Engineer: Which surface of this Streptomyces N-acetyltransferase does the binder, a 63-residue minibinder, cover?

The target: MTRHPRSTRPESGAAPAFHATSAGRPAGPRELLIRDAADREIGRIEFRLCRACGTGHVESVTVAPSWQGQGLAREALHRILPDDLALTWTTSRQTGQGRAFFAAVTEETGIDFPAGQPGCVHLREPG

The starting design: MSEEHIYRYAKLLYAIYKFLVERKRRGEGGAGTEKRINRVWRNFEKFMKKNYPNPDEILKFLQ

This is the structural model for those sequences.
């Protein structure tokens, strides 16, 4: 006989953490890393911002399969969007899952994320 | 969603709303800009009511 229902709520200390890396230059490659409570990488978003041209580019969004379905990719994307400057965004090629993800973000934020070439030369420079 | 993330996202949605309103004011918006403004405001308002007992007070702080 079960005395209480099984809980699906995670422990308070199990919430993932987000860590931004520094760009080597203003429009250089950047990452926002997602780590679990044991400090292991479970996802990341790779991107660039050129504030001078007002452009941004998302190169990749990854979340480990066992961590998917918890809104981590969406939270990572929210964290890279500036709140002080409107940017025009592009992304690398999108899978079907990627198209669904970005469509949902567009619906909630009104920001378009078309797949395509980065919007300025600074986003295409090496390093 | 942590308290820090809730505030960050509220601030972000409000910023996006302001960006769209300014774009429309400059005449730079397309035919769908008004619908997009209304959707973002509705999403912001819903998010604020869900997460804050006094959303109007928080809104004043964001302004």
């Amino acid at each position: 006989m079960t005395r209480h229902p099984r809980s699906t709520r995670p422990e308070s200390g199990a919430a993932p953490a987000f860590h931004a890396t520094s760009a080597g230059r203003p429009a250089g490659p950047r990452e926002l890393l997602i780590r679990d409570a044991a400090d292991r990488e479970i996802g990341r978003i790779e991107f660039r911002l050129c504030r001078a041209c007002g452009t941004g580019h998302v190169e990749s969004v990854t979340v480990a399969p066992s961590w998917q379905g918890q809104g981590l990719a969406r939270e990572a994307l929210h964290r890279i969007l500036p709140d002080d400057l409107a940017l025009t965004w592009t992304t690398s090629r999108q899978t079907g899952q990627g198209r669904a993800f970005f469509a949902a973000v567009t619906e909630e934020t009104g920001i378009d994320f078309p797949a395509g070439q980065p919007g300025c030369v600074h986003l295409r420079e090496p390093g | 969603m942590s308290e820090e993330h809730i505030y960050r996202y509220a601030k972000l949605l409000y910023a996006i709303y302001k960006f769209l309103v300014e774009r429309k004011r400059r005449g730079e918006g397309g035919a769908g800009t008004e619908k997009r403004i209304n959707r973002v405001w509705r999403n912001f308002e819903k998010f604020m009511k869900k997460n804050y007992p006094n959303p109007d007070e928080i809104l004043k702080f964001l302004q």

Analyst: It covers two helices, around the target's His78 and Glu108, and the loops after them. The binder's first helix runs from the target's Glu75 past Leu81 and Asp83 to Ala86, while its second follows Glu107 to Asp112. All structures and binding outcomes here come from computation, not from measurement.

Engineer: The first trial is E4W+L12F. How does it compare with the parent, our best design so far?

Analyst: It ranks far worse, and no reliable pose emerges. In the parent, the binder's Glu4 only grazes the target's Arg79, while Leu12 nestles against the target's His78 and Leu81. A phenyl ring may crowd that spot, though the tryptophan could also be responsible.

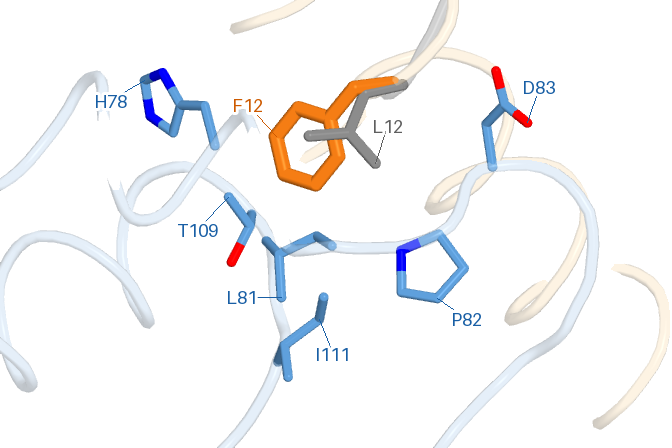
L12F overlaid on the parent's pose near the target's His78, Leu81 and Ile111, with the old side chain gray, the new one orange and target residues blue. These views use one predicted model apiece and draw its polar contacts as dashes; the text goes by what most predictions agree on, which may be fewer bonds.

Engineer: What about H5G+Y9L?

Analyst: A much weaker binder is expected. The binder's His5 hydrogen-bonds to the target's Glu75, which glycine hardly reaches. Leucine keeps Tyr9's contact with the target's His78 but has no hydroxyl to bond with Glu108. The pose moves, and the salt bridges to the target's Asp83 and Asp112 disappear.

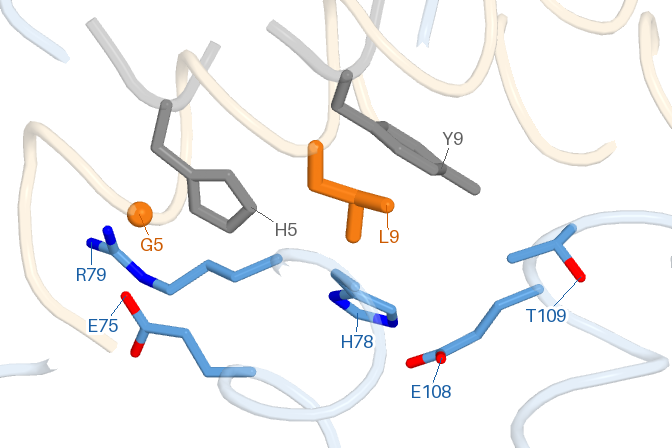
H5G and Y9L beside the target's Glu75, His78 and Glu108.

Engineer: And E4S+K11Y?

Analyst: That ranks far below the parent, with no dependable placement. The binder's Lys11 forms a salt bridge with the target's Asp83, which neutral tyrosine cannot replace. That seems more costly than shortening the marginal Glu4, but the two aren't separated.

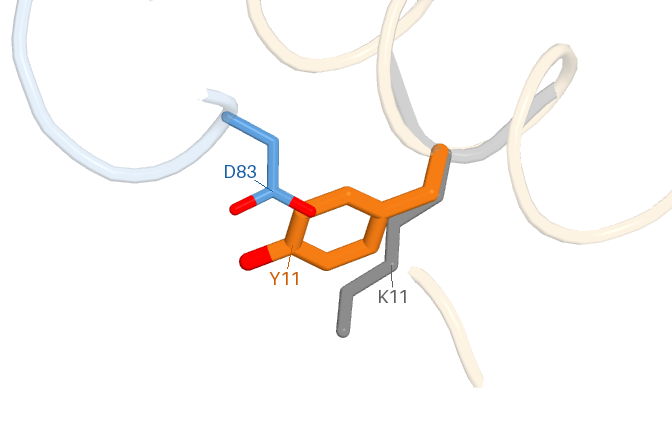
K11Y overlaid on the parent's pose at the target's Asp83.

Engineer: How does L12F+R36L fare?

Analyst: Far worse, and its pose is uncertain. The binder's Arg36 bonds to the target's Gly110 backbone and pairs with Asp112; a leucine side chain can do neither. L12F has now appeared in two poor variants, which fits crowding without proving it.

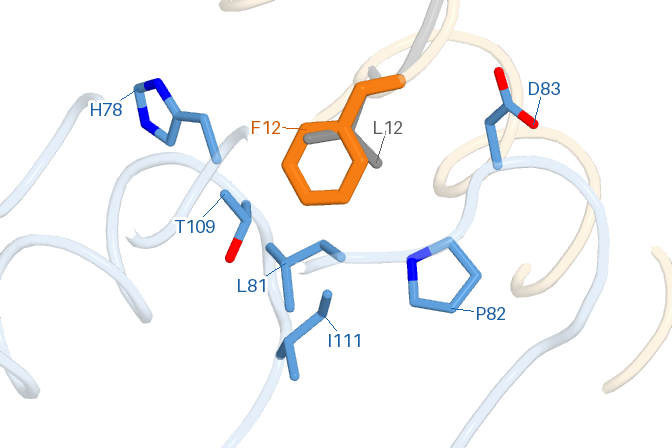
L12F overlaid on the parent's pose among the target's His78, Leu81 and Ile111.

Engineer: What happens with K35R+R36K?

Analyst: It ranks better and becomes the parent. The binder's Lys36 keeps the hydrogen bond to the target's Gly110 backbone and the Asp112 salt bridge, and also lies snugly against Gly110. Position 35 has no stable target contact with either residue. The closer fit may help, although neither substitution can be credited alone.

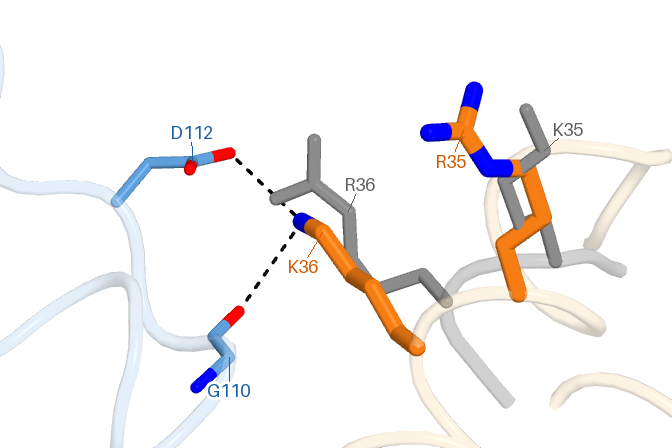
K35R and R36K, shown with the target's Gly110 and Asp112.

Engineer: On that parent, what does Y9L+F19Q do?

Analyst: Predicted binding is much weaker. The binder's Phe19 covers the target's Asp84, Leu85 and Ala86, which polar glutamine only skims. Leu9 loses the target's Glu108 again. The binder shifts, giving up Asn43's bond to the Glu108 backbone and a salt bridge that Glu4 makes with the target's Arg79 in this parent.

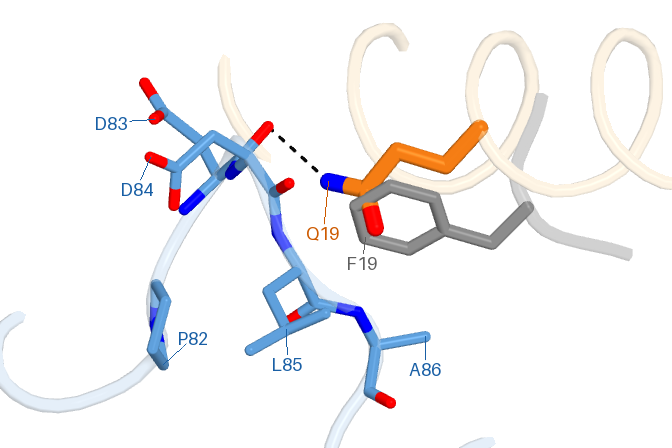
F19Q at the target loop from Pro82 to Ala86.

Engineer: Next is H5D+N43Y.

Analyst: It ranks far worse and finds no convincing pose. In the parent, the binder's His5 bonds to the target's Glu75 and His78, and Asn43 to the backbone of the target's Glu107 and Glu108. Aspartate would put negative charge beside Glu75, and tyrosine is probably too long to copy asparagine's bonds. Either could explain it.

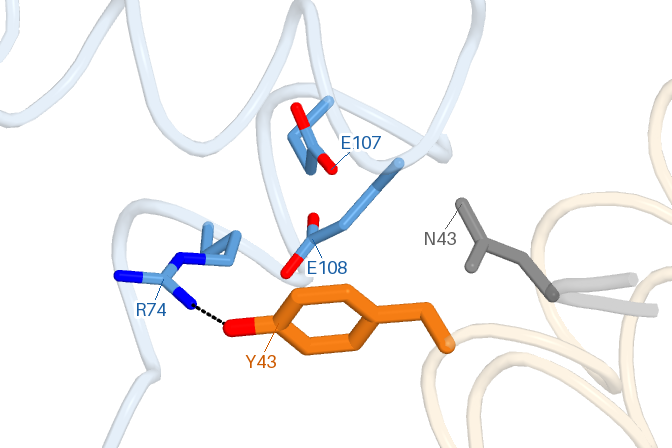
N43Y near the target's Arg74, Glu107 and Glu108.

Engineer: Where does E3A+Y9L land?

Analyst: Far behind the parent. Alanine drops the binder's Glu3 salt bridge to the target's Arg6, though it also removes a negative charge near the target's Glu11. Leu9 still meets the target's His78, but both it and Asn43 are left without bonds to Glu108. Every Y9L variant moves the pose, suggesting that the tyrosine helps hold the binder in position.

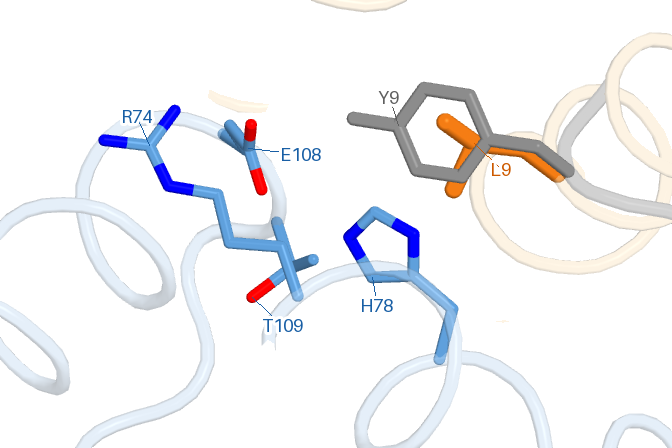
Y9L beside the target's His78, Glu108 and Thr109.

Engineer: And E4A+K11H?

Analyst: This is expected to be a far weaker binder, with no trustworthy pose. The binder's Glu4 pairs with the target's Arg79, and Lys11 with Asp83. Alanine is uncharged, and histidine is shorter than lysine and mostly neutral, so both salt bridges are probably forfeited.

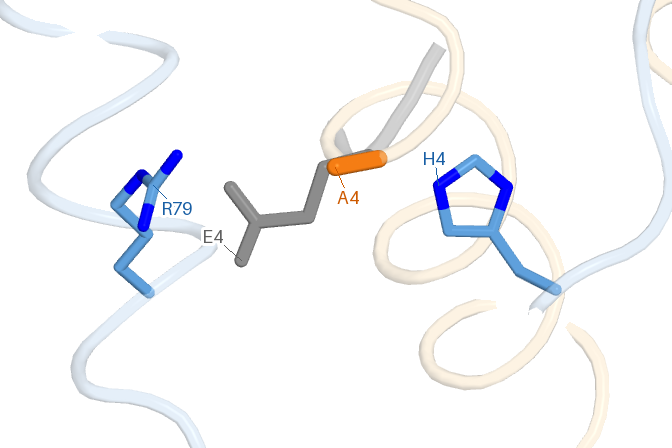
E4A overlaid on the parent's pose near the target's His4 and Arg79.

Engineer: What comes of I6V+F19L?

Analyst: It ranks much worse. The binder's Ile6 rests against the target's Ser7 and Arg9, and the shorter valine has no lasting contact. Leu19 still touches the target's Asp84 and Leu85 but misses Ala86. The bridge to Arg79 and the bond to Gly110 also go. Staying hydrophobic may not be enough when reach is lost.

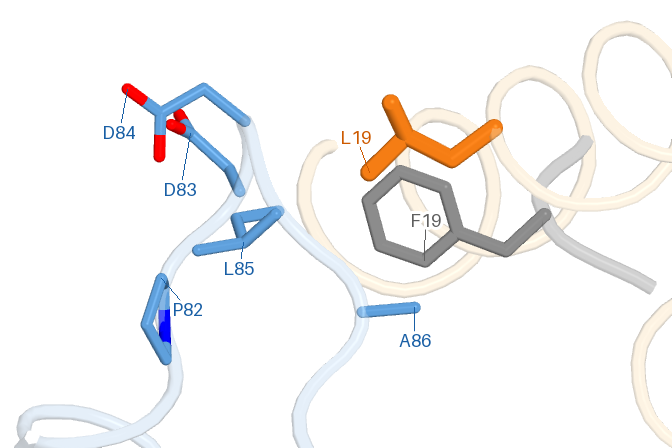
F19L against the target's Asp84, Leu85 and Ala86.

Engineer: How about H5W+I16V?

Analyst: The ranking is far worse, and the binder can't be placed with confidence. Tryptophan's fused rings may not fit where the binder's His5 meets the target's Glu75 and His78. Valine also takes a carbon from Ile16, possibly leaving a gap against the target's Thr109 and Ile111.

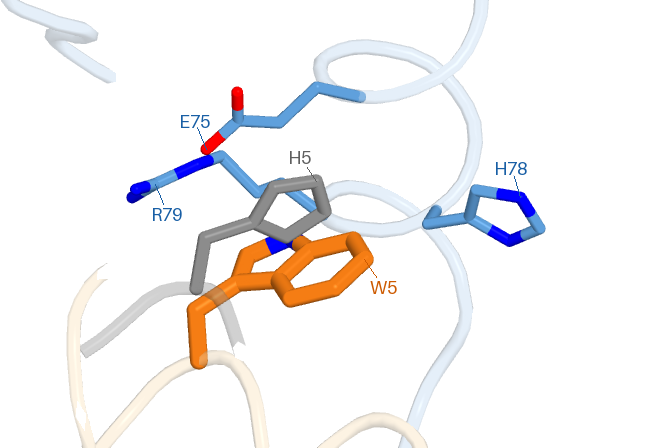
H5W near the target's Glu75, His78 and Arg79.

Engineer: What does Y7W+F19Y give?

Analyst: A much weaker predicted binder. Like Tyr7, the binder's Trp7 lies against the target's His4 and Pro5. Tyr19, however, keeps only the target's Ala86, losing Asp84 and Leu85. The added hydroxyl may displace the ring, though the tryptophan isn't ruled out.

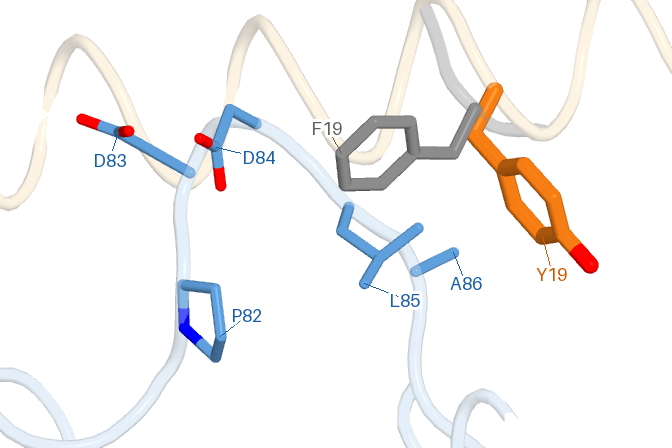
F19Y beside the target's Asp84, Leu85 and Ala86.

Engineer: And H5Y+P53H?

Analyst: This one ranks better, so it is the new parent. The binder's Tyr5 gives up histidine's hydrogen bond to the target's Glu75 but keeps the one to His78, and its ring spreads across Glu75, His78 and Arg79. The binder's Leu12 gains contact with the target's Asp83. In the binder's loop, His53 touches the target's Thr8 as proline does. Broader packing by tyrosine is a plausible cause, though it isn't isolated.

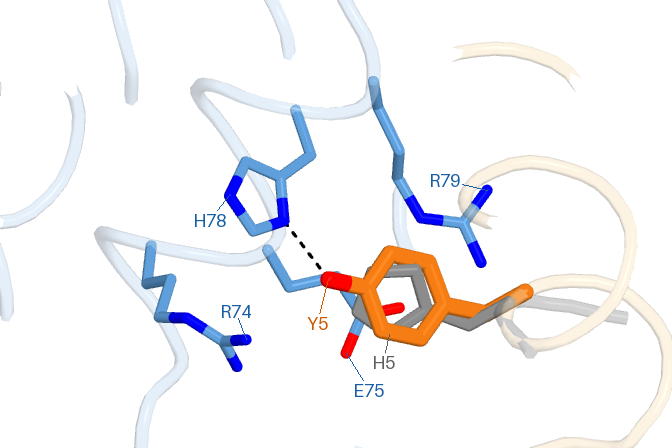
H5Y among the target's Glu75, His78 and Arg79.

Engineer: From there, how does S2E+Y52T do?

Analyst: It ranks far worse. The binder's position 2 only brushes the target either way. Its Tyr52 lies along the target's Pro5, Arg6 and Ser7, whereas threonine makes no consistent contact. The binder's Glu3 and Ile6 also lose packing against that N-terminal stretch, despite a new bond from Arg8 to the target's Arg79 backbone. The large ring may help hold the stretch in place.

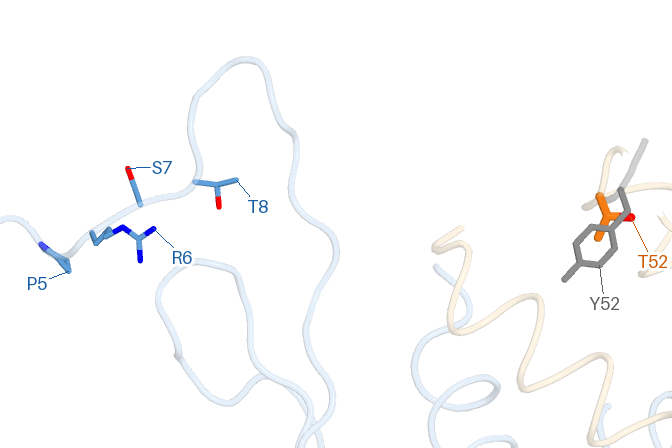
Y52T next to the target's Pro5, Arg6, Ser7 and Thr8.

Engineer: What about S2T+I16R?

Analyst: Expected binding falls sharply. The binder's Thr2 remains peripheral. Arg16 keeps Ile16's contact with the target's Ile111 but loses Thr109, and the binder's Phe19 comes away from the target's Asp83, Asp84 and Leu85. A long, charged side chain probably suits this largely nonpolar spot poorly.

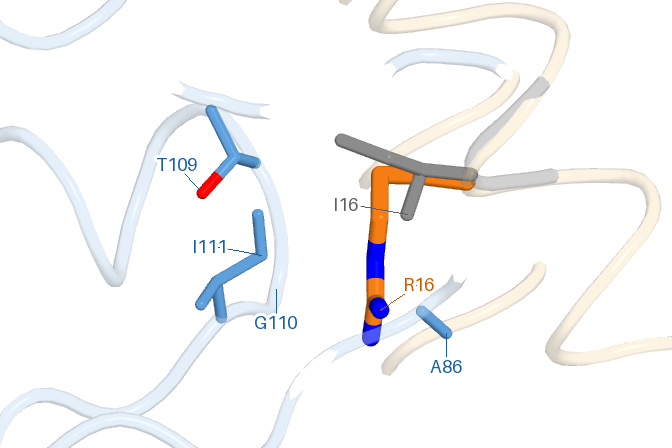
I16R near the target's Ala86, Thr109 and Ile111.

Engineer: And Y5G+I16R?

Analyst: It ranks far worse, with no credible pose. Glycine removes the binder's ring from the target's Glu75, His78 and Arg79, while arginine again replaces the isoleucine facing Thr109 and Ile111. Both could contribute.

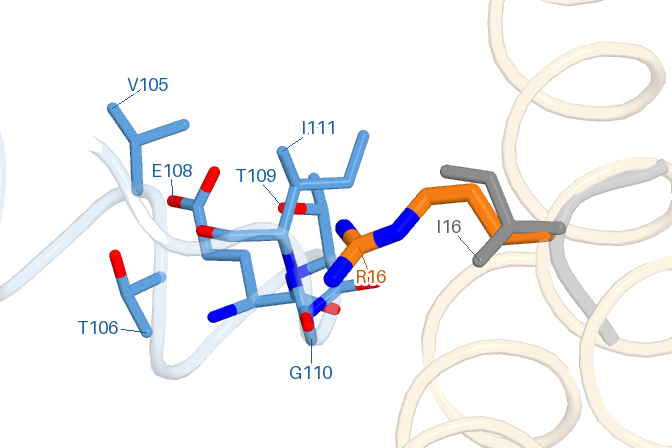
I16R overlaid on the parent's pose near the target's Thr109, Gly110 and Ile111.

Engineer: Which design is best overall?

Analyst: The one carrying H5Y+K35R+R36K+P53H. It ranks far better than the start, and its interface is predicted with confidence.

Its sequence: MSEEYIYRYAKLLYAIYKFLVERKRRGEGGAGTERKINRVWRNFEKFMKKNYHNPDEILKFLQ

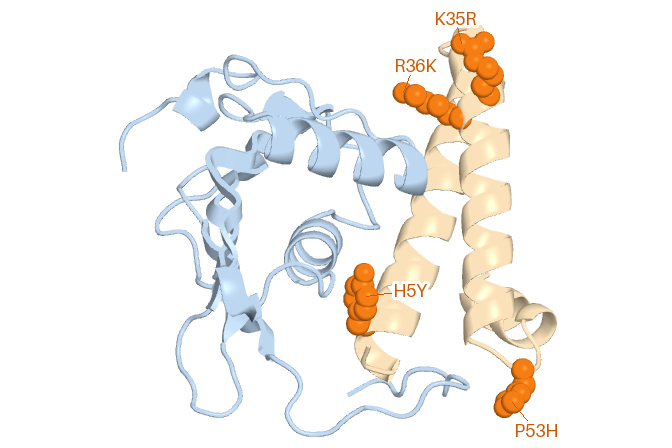
The final complex, with the target pale blue, the binder pale orange and side chains that differ from the start as orange spheres.

Engineer: So what does this target want from a binder?

Analyst: The predictions favor a closely fitted first helix, although paired substitutions leave individual roles inferred. The binder's Leu12 suits the target's His78 and Leu81, Ile16 suits Thr109 and Ile111, and Phe19 covers Asp83 to Ala86. Tyrosines at binder positions 5 and 9 combine ring packing with hydrogen bonds to the target's His78 and Glu108, respectively.

Around that core, the predictions favor complementary charges: the binder's Glu4 opposite the target's Arg79, Lys11 opposite Asp83, and Lys36 opposite Asp112. The binder's Arg39 and Asn43 supply hydrogen bonds to the target's backbone around Glu107, while Ile6, Tyr7 and Tyr52 cradle its N-terminal stretch.

They disfavor variants that enlarge the binder's Leu12 or Asn43, shrink or charge Ile16, replace Tyr9 with leucine, neutralize those salt bridges or trim Tyr52. Glycine, aspartate and tryptophan at binder position 5 also appear only in poorly ranked designs, as do glutamine, leucine and tyrosine at position 19.